Substitutions in a nanobody designed against rhamnose mutarotase

The target is rhamnose mutarotase from sordariomyceta, possibly a single domain of it: MWAKPSSETGSAGAAVDDSNNNAPSSPRSPAHARRDSAVRNPGRRFAQIVKLRPEHIAEYEKAHAAVWPEVLQQIRACNIQDYSIYHDKDSGILFASFKYVGYDYAGDMEKMRENPKVREWWQMTDGWQESLVPGAKSSESGSPPWWKEVKEVFYNP

The starting nanobody, numbered sequentially along its chain, is: QVQLQESGGGLVQAGGSLRLSCAASGSTSSIFYTGWYRQAPGKEREFVAGIFRSGFETYADSVKGRFTISRDNAKNTVYLQMNSLKPEDTAVYYCAVQRRAKGSLGVYDPEAFDYWGQGTQVTVSS

In silico complex, binder last:
Amino acid sequence: MWAKPSSETGSAGAAVDDSNNNAPSSPRSPAHARRDSAVRNPGRRFAQIVKLRPEHIAEYEKAHAAVWPEVLQQIRACNIQDYSIYHDKDSGILFASFKYVGYDYAGDMEKMRENPKVREWWQMTDGWQESLVPGAKSSESGSPPWWKEVKEVFYNP
Amino acid sequence: QVQLQESGGGLVQAGGSLRLSCAASGSTSSIFYTGWYRQAPGKEREFVAGIFRSGFETYADSVKGRFTISRDNAKNTVYLQMNSLKPEDTAVYYCAVQRRAKGSLGVYDPEAFDYWGQGTQVTVSS
Repeated sequence: MWAKPSSETGSAGAAVDDSNNNAPSSPRSPAHARRDSAVRNPGRRFAQIVKLRPEHIAEYEKAHAAVWPEVLQQIRACNIQDYSIYHDKDSGILFASFKYVGYDYAGDMEKMRENPKVREWWQMTDGWQESLVPGAKSSESGSPPWWKEVKEVFYNP
Repeated sequence: QVQLQESGGGLVQAGGSLRLSCAASGSTSSIFYTGWYRQAPGKEREFVAGIFRSGFETYADSVKGRFTISRDNAKNTVYLQMNSLKPEDTAVYYCAVQRRAKGSLGVYDPEAFDYWGQGTQVTVSS
């Protein structure tokens, strides 16, 4: 579970294909309140892939049926929304997507890394997965990233 | 820096129960995952059950529902309760620990384990 996008720590210039902008908000309020209240951050969308080792499918599904509350709380605290992970058995690919709606992505990803429960969760899930990124070591190190970022080619809100 | 000692093996009739213990000493706070493996004569070592530091339990399909893994943190000991034993469960049982996830290896890969016990014999007679 959970791509760790902190790959930007050493390669900020390489993250050029993010289709989301860094604008600080988007509106969901009534039209009048929308004009008066700063636009809500529209968010940045992420899509990422990793392999799931076939002998670990059952464990992966069991773990994600009951994700630790501390881990869910940290995701929410780090401004991550709409987090989905899909598994294609034939290719062995896990596809993850989420929306980041905060204002300090690097800072929020550092808070994620600092949480001992998140690190423990990553150690477990890393062991069930195989990274598609050459040289990747772990979700915690994140340099290079464990989950491979993939380009968004279409979006219809 | 981590030493492991298994105990609790022995001879038991089919349908019986045994509880294996794996007592860890040394730098035990670094243990990430403790696993039980078994090896029958002429066969490869196979995964039986394991437990992450978090308490998340894992089981081979062949033992689900019959075996239960547990941990006593005060004693640094992991237990394998084996119920409804079958002659096919006859093997030398080993405990082993990983201190860190090995990103290039699956959790069950024997090479992912940093320390192994000496093994304890379990024999199930029909």

All structures and outcomes here are computed predictions, with no binding measurements behind them.

1. What does p.Ala101Glu/p.Gly103Tyr do to the starting nanobody, the first template? The pair is predicted to be severely damaging. In the binder's CDR3, Ala101 rests against target Gln123, while Gly103 only grazes target Arg53, Gln129, Lys137 and Trp146. The mutant cannot be placed reliably on the target. The loop may lack room for larger side chains, though neither substitution can be blamed alone.

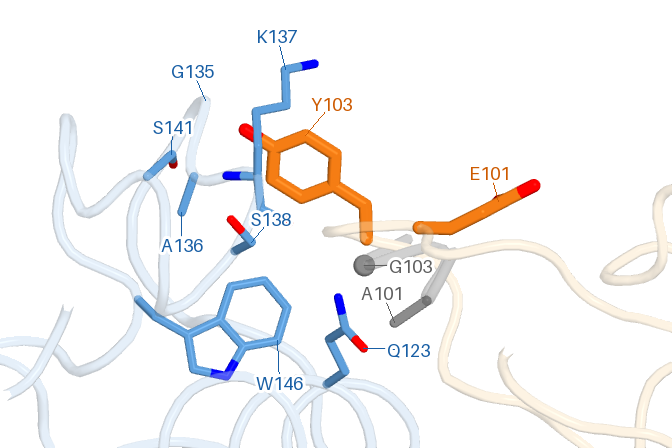
The p.Ala101Glu/p.Gly103Tyr mutant is laid onto the template's pose, with old side chains gray, new ones orange and target residues, including Gln123, Lys137 and Trp146, blue. The close-ups each come from a single predicted structure, whose polar contacts are dashed; some don't hold up in repeat predictions, and the text doesn't count them.

2. How does p.Ala101Pro fare? It is disfavored by the calculation. Alanine's contact with target Gln123 gives way to an uncertain binding arrangement. Proline restricts the backbone, which may not suit this version of CDR3, but the contacts do not establish a cause.

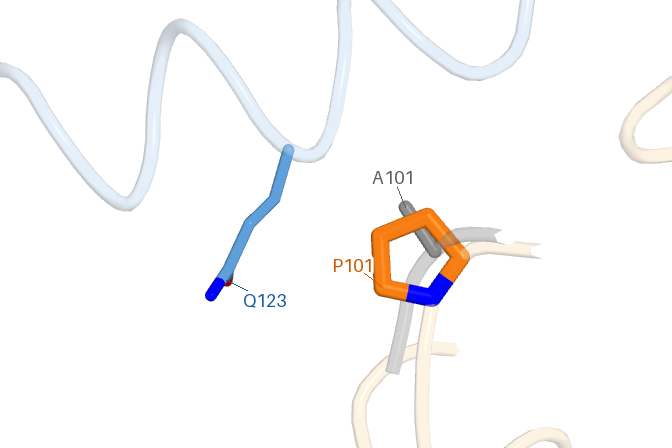
The p.Ala101Pro substitution is shown beside target Gln123.

3. What follows from p.Phe56Tyr/p.Leu105Ala/p.Val107Glu? This mutant is expected to be a much weaker binder. The template's Phe56, in CDR2, lies against target Glu59, Lys62, Ala63, Met124 and Trp128. Its Val107 backbone hydrogen-bonds to target His56 and Gly127, while its Leu105 is peripheral. No dependable complex emerges for the mutant, perhaps because a hydroxyl or a charge is costly to bury in these places.

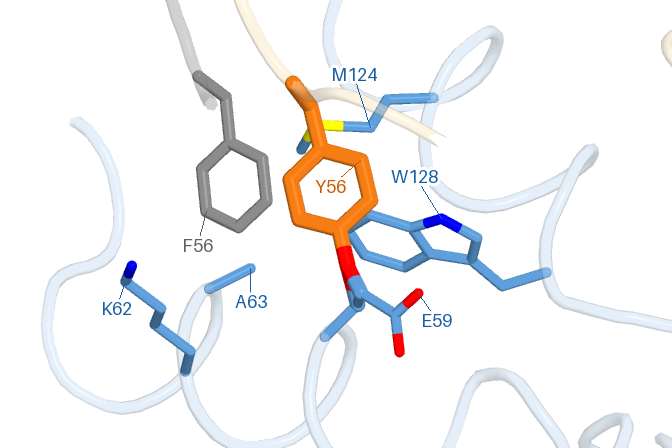
The p.Phe56Tyr substitution appears among target Glu59, Lys62, Ala63, Met124 and Trp128.

4. What is the effect of p.Leu105Tyr/p.Tyr108Arg? It is computed to be favorable, and the mutant becomes the template. Binder Tyr108 lay against target His56 and hydrogen-bonded to target Glu59. Arginine keeps the histidine contact and forms a salt bridge with the glutamate. Since binder Tyr105 only brushes target Arg53, charge pairing is the likelier explanation, although the substitutions are not tested separately.

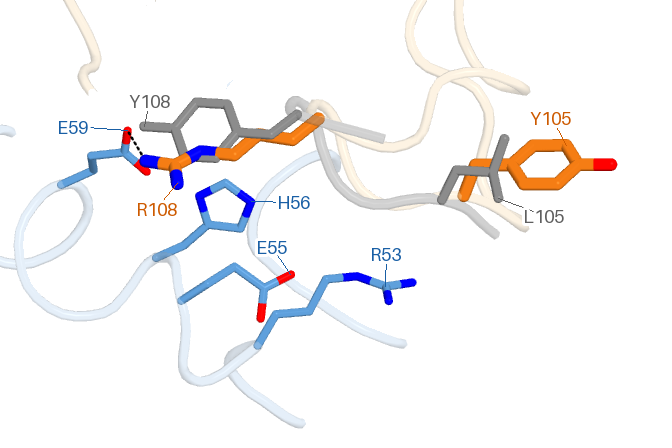
The p.Leu105Tyr/p.Tyr108Arg pair is shown with target Arg53, Glu55, His56 and Glu59.

5. What happens with p.Phe32Leu/p.Ala101Pro/p.Val107Ala? Together they are predicted to stabilize the complex, and all are carried forward. In the binder's CDR1, Leu32 keeps phenylalanine's contact with target Gln123 but loses Met124. Binder Pro101 reaches target Asp126 as well as Gln123, and binder Ala107 preserves the backbone-to-backbone hydrogen bond with target Gly127, which needs no large side chain. Proline alone was disfavored in the starting nanobody, so its effect seems to depend on the surrounding sequence.

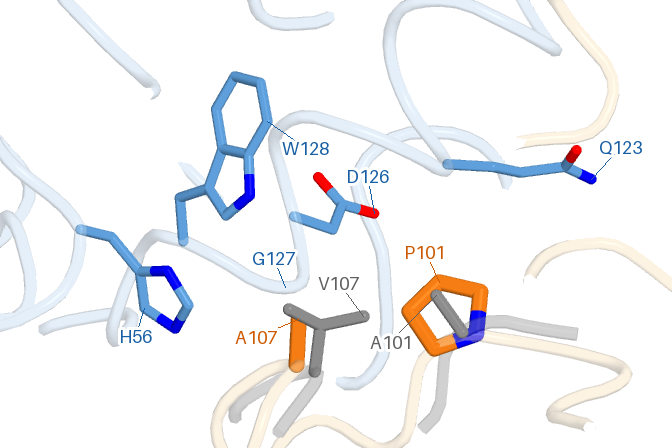
The p.Ala101Pro/p.Val107Ala substitutions are drawn with target His56, Gln123, Asp126, Gly127 and Trp128.

6. How does the template respond to p.Pro101Glu/p.Gly106Thr? The calculation strongly disfavors the pair. Binder Pro101 had rested on target Gln123 and Asp126, with binder Gly106 skimming target Arg53, His56 and Gly127, but the mutant has no trustworthy placement. Glutamate may be repelled by target Asp126, or branched threonine may distort the loop.

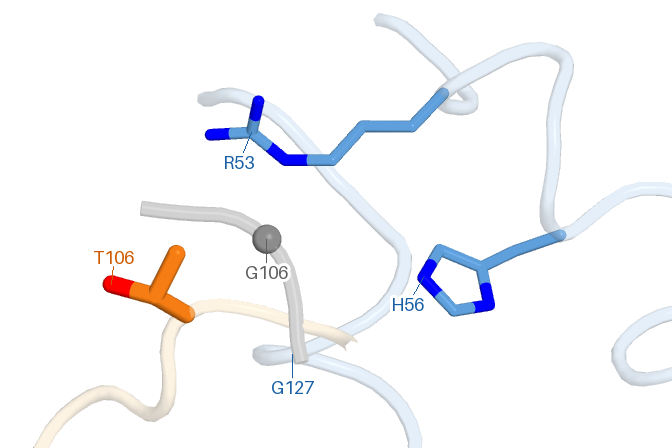
The p.Gly106Thr substitution is shown near target Arg53, His56 and Gly127.

7. What does p.Ser54Phe bring? It is computed to be highly unfavorable. Serine at this CDR2 position touches target Trp68, and phenylalanine adds contacts with target Glu120 and Met124. Those additions do not explain the result, though the ring may crowd a site better suited to a small polar residue. Touching more of the target need not improve a design.

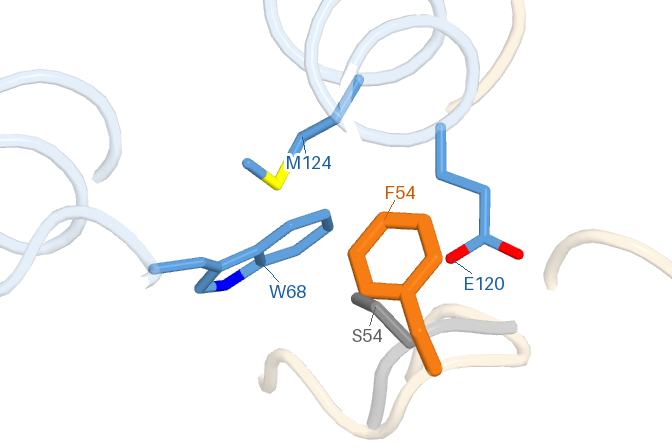
The p.Ser54Phe substitution appears with target Trp68, Glu120 and Met124.

8. What comes of p.Leu32Val/p.Phe56Pro? The pair is predicted to destabilize the complex greatly. Valine shortens the binder side chain that meets target Gln123, and proline removes the aromatic ring lying against target Met124, Trp128 and their neighbors. The mutant's position is unresolved. Lost hydrophobic packing and a distorted CDR2 backbone are both plausible causes.

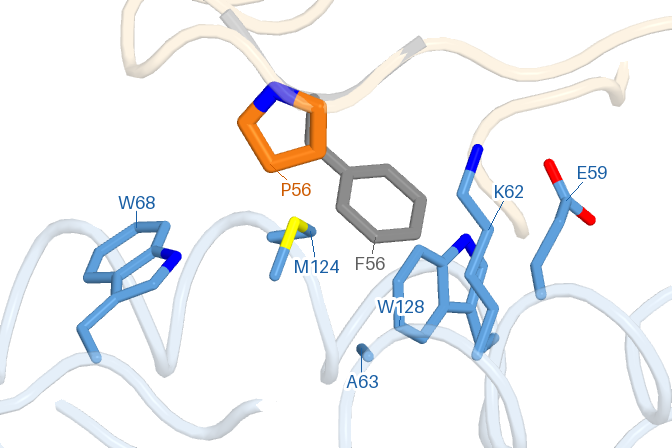
The p.Phe56Pro substitution is laid onto the template's pose near target Glu59, Lys62, Ala63, Trp68, Met124 and Trp128.

9. How does p.Phe52Pro/p.Arg108Lys compare with the template? A far weaker binder is expected. Binder Phe52 had covered target Met124 and Trp128, and binder Arg108 had engaged target His56 and Glu59. No reliable model shows what replaces these contacts. Lysine retains the positive charge, so losing the ring looks more disruptive, but the effects cannot be separated.

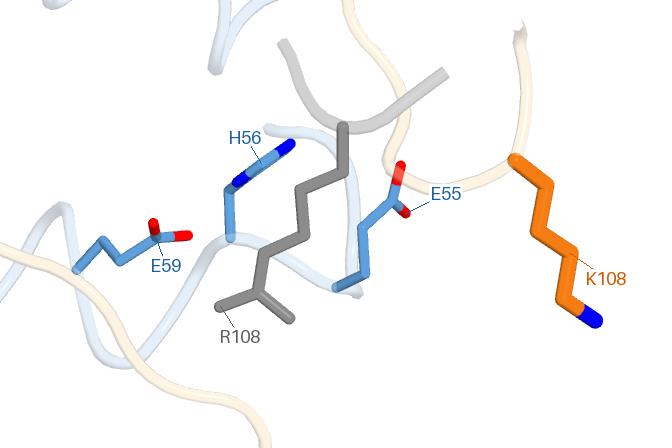
The p.Arg108Lys substitution is overlaid on the template's pose beside target Glu55, His56 and Glu59.

10. What about p.Phe52Ile/p.Phe56Met? This combination is predicted to be very damaging. Both binder phenylalanines press against target Met124 and Trp128, and without them no convincing complex is found. The replacements are still hydrophobic, which suggests that this patch needs the size or flat shape of an aromatic ring at one or both positions.

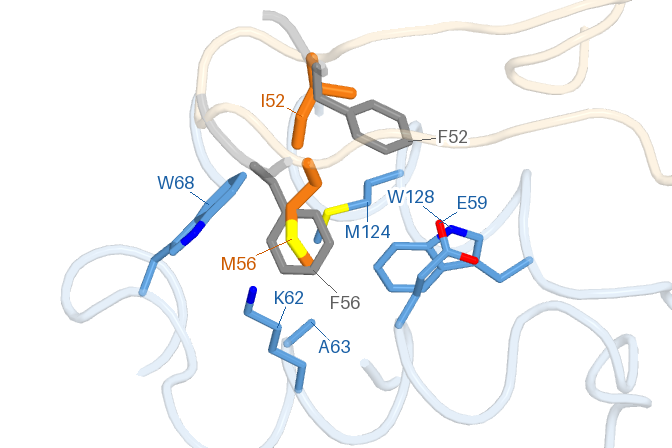
The p.Phe52Ile/p.Phe56Met pair is drawn with target residues including Trp68, Met124 and Trp128.

11. What difference does p.Arg53Asp make? It is heavily disfavored by the calculation. Binder Arg53 makes only glancing contact with target Glu120 and Gln123, yet replacing it leaves the binding mode uncertain. Reversing the charge probably introduces repulsion from target Glu120, since charges interact even without close packing.

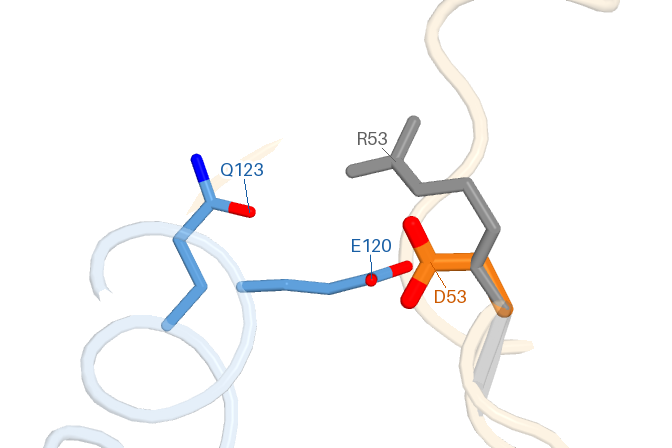
The p.Arg53Asp mutant is laid onto the template's pose beside target Glu120 and Gln123.

12. Where does p.Gly103Pro/p.Ala107Gly lead? The outcome is computed to be strongly unfavorable. In the template, Gly103 sits at the edge of target Arg53, Lys137 and Trp146, and Ala107 lies against and hydrogen-bonds to target Gly127. The mutant cannot be positioned with confidence. Stiffening one point of CDR3 while loosening another may upset the shape that aligns this backbone bond.

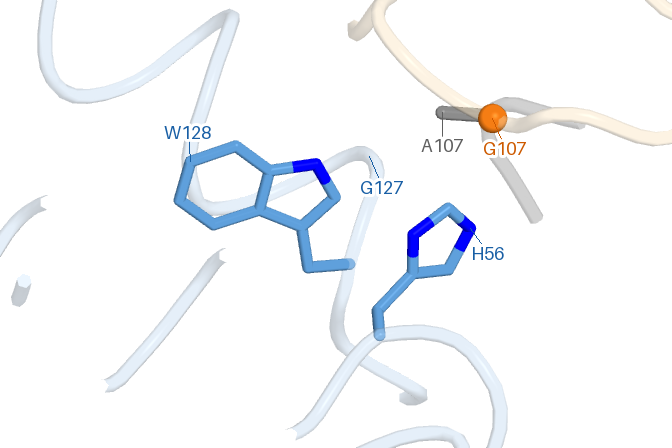
The p.Ala107Gly substitution is shown with target His56, Gly127 and Trp128.

13. What results from p.Gly103Ser? It is predicted to be advantageous and joins the template. Where glycine scarcely reached target Lys137 and Trp146, serine settles against both, and the backbone of binder Ala107 gains a hydrogen bond to target His56. The gain belongs to this substitution alone. A small side chain seems to fill spare room without disrupting the loop.

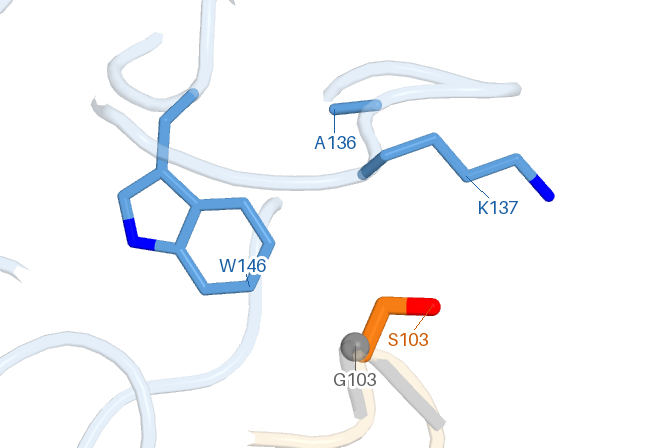
The p.Gly103Ser substitution appears beside target Ala136, Lys137 and Trp146.

14. How does p.Phe52Glu/p.Arg100Thr/p.Gly106His turn out? The set is predicted to destabilize the complex severely. Binder Phe52 had lain on target Met124 and Trp128, whereas binder Arg100 and Gly106 made only marginal contacts. The mutant yields no credible arrangement. A carboxylate is a poor match for that nonpolar patch, although the other substitutions may contribute.

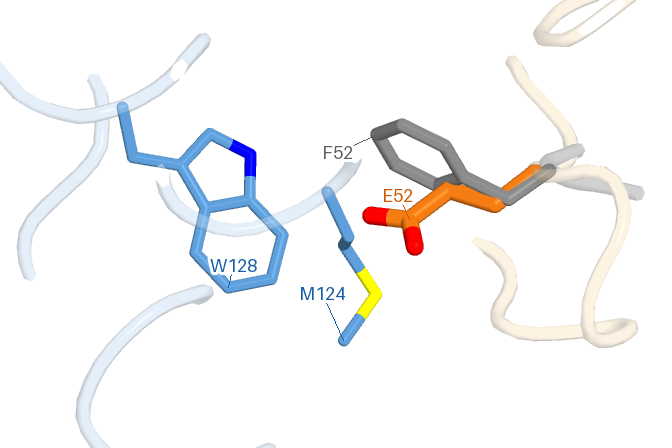
The p.Phe52Glu substitution is overlaid on the template's pose with target Met124 and Trp128.

15. What is predicted for p.Phe52Ile/p.Gly106Ser/p.Arg108Lys? The mutant is expected to bind much more weakly. These modest-looking changes remove a ring from target Met124 and Trp128, add a side chain near target Gly127, and reshape the charged partner of target Glu59. The new contacts cannot be determined. Each position has also been changed in an earlier disfavored combination, so the cause remains ambiguous.

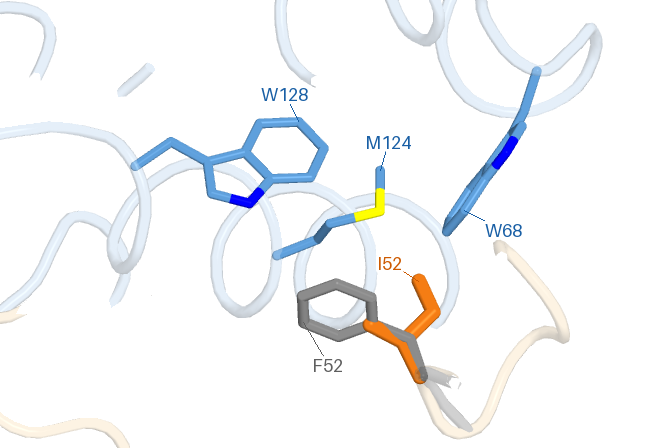
The p.Phe52Ile substitution is laid onto the template's pose near target Trp68, Met124 and Trp128.

16. What does p.Leu32Ile/p.Arg53Glu change? The calculation disfavors it by a wide margin. Binder Ile32 still meets target Gln123, but binder Glu53 puts a negative charge against target Glu120. In CDR3, Lys102 takes over from Pro101 on target Gln123 and Asp126, and Ser103 loses target Lys137. Repulsion is a reasonable inference, as it also fits p.Arg53Asp.

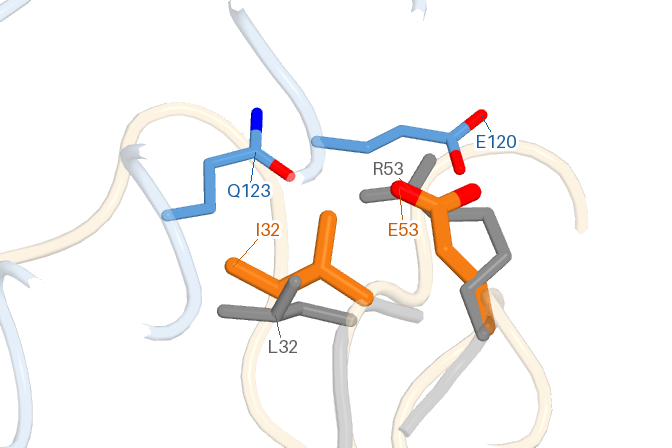
The p.Leu32Ile/p.Arg53Glu pair is shown with target Glu120 and Gln123.

17. What happens when p.Ala107Val/p.Arg108Tyr restores two starting residues? The reversal is predicted to be highly damaging. It removes the salt bridge to target Glu59 and enlarges the binder residue whose backbone bonds to target His56 and Gly127, leaving no well-defined complex. Both residues fitted the starting interface, so the remodelled CDR3 may have come to depend on one or both replacements.

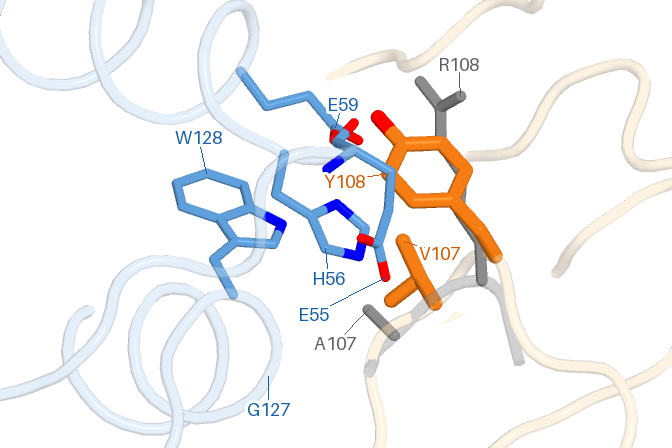
The p.Ala107Val/p.Arg108Tyr mutant is overlaid on the template's pose with target Glu55, His56, Glu59, Gly127 and Trp128.

18. How does p.Thr58Ser/p.Ser104Gly perform? It is favored by the calculation and becomes the template. Binder Ser58 keeps threonine's contact with target Glu59 and adds a hydrogen bond to it, while binder Gly104, like the serine before it, hardly reaches target Arg53. Binder Ser103 gains a hydrogen bond to the backbone of target Ala136 but leaves target Trp146. Binder Ala107 loses its bond to target His56, and binder Asp109 approaches the like-charged target Glu55. The new bonds may outweigh these costs, but neither substitution can take sole credit.

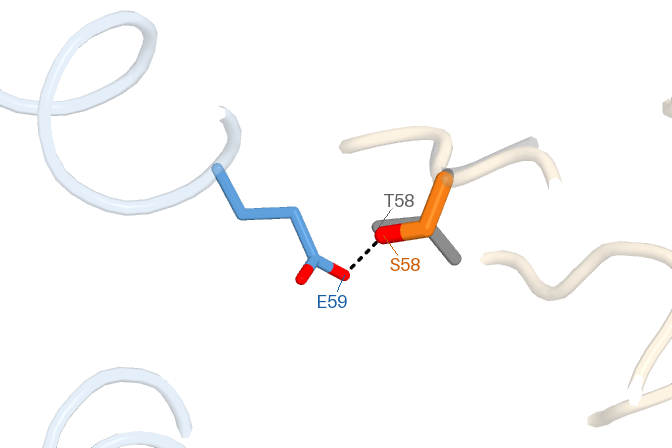
The p.Thr58Ser substitution is shown beside target Glu59.

This last template is the best design overall and is predicted to be a far stronger binder than the start. It carries p.Phe32Leu/p.Thr58Ser/p.Ala101Pro/p.Gly103Ser/p.Ser104Gly/p.Leu105Tyr/p.Val107Ala/p.Tyr108Arg, and its sequence is: QVQLQESGGGLVQAGGSLRLSCAASGSTSSILYTGWYRQAPGKEREFVAGIFRSGFESYADSVKGRFTISRDNAKNTVYLQMNSLKPEDTAVYYCAVQRRPKSGYGARDPEAFDYWGQGTQVTVSS

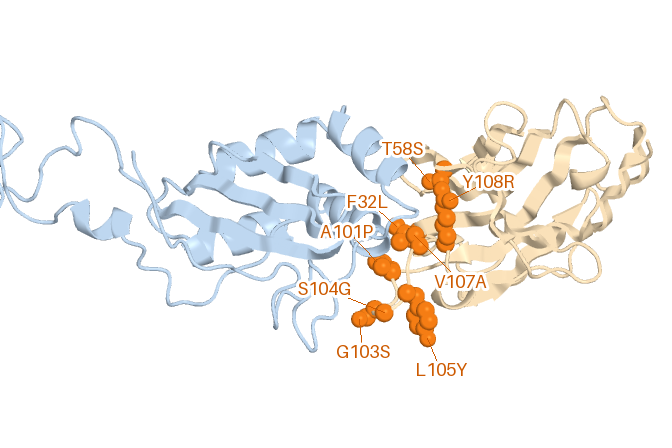
The whole final complex shows the target in pale blue and the binder in pale orange, with side chains that differ from the start as orange spheres.

What does this target want from a binder? In CDR2, the predictions favor phenylalanines at 52 and 56 over target Met124 and Trp128, a small residue at 54 beside target Trp68, and serine at 58 bonding to target Glu59. That glutamate also pairs with arginine at binder position 108. Elsewhere in CDR3, they favor alanine at 107 with its backbone bonded to target Gly127, and serine at 103 by target Ala136 and Lys137. Binder Leu32 and Pro101 cover target Gln123, though the proline is favored only in combination.

The predictions argue against an acidic residue at binder position 53, near target Glu120, and against a bulky ring at binder position 54. With less certainty, because the substitutions come in groups, they also discourage replacing either CDR2 phenylalanine or, in CDR3, placing glutamate at 101 or 107, putting tyrosine or proline at 103, or adding a side chain to Gly106.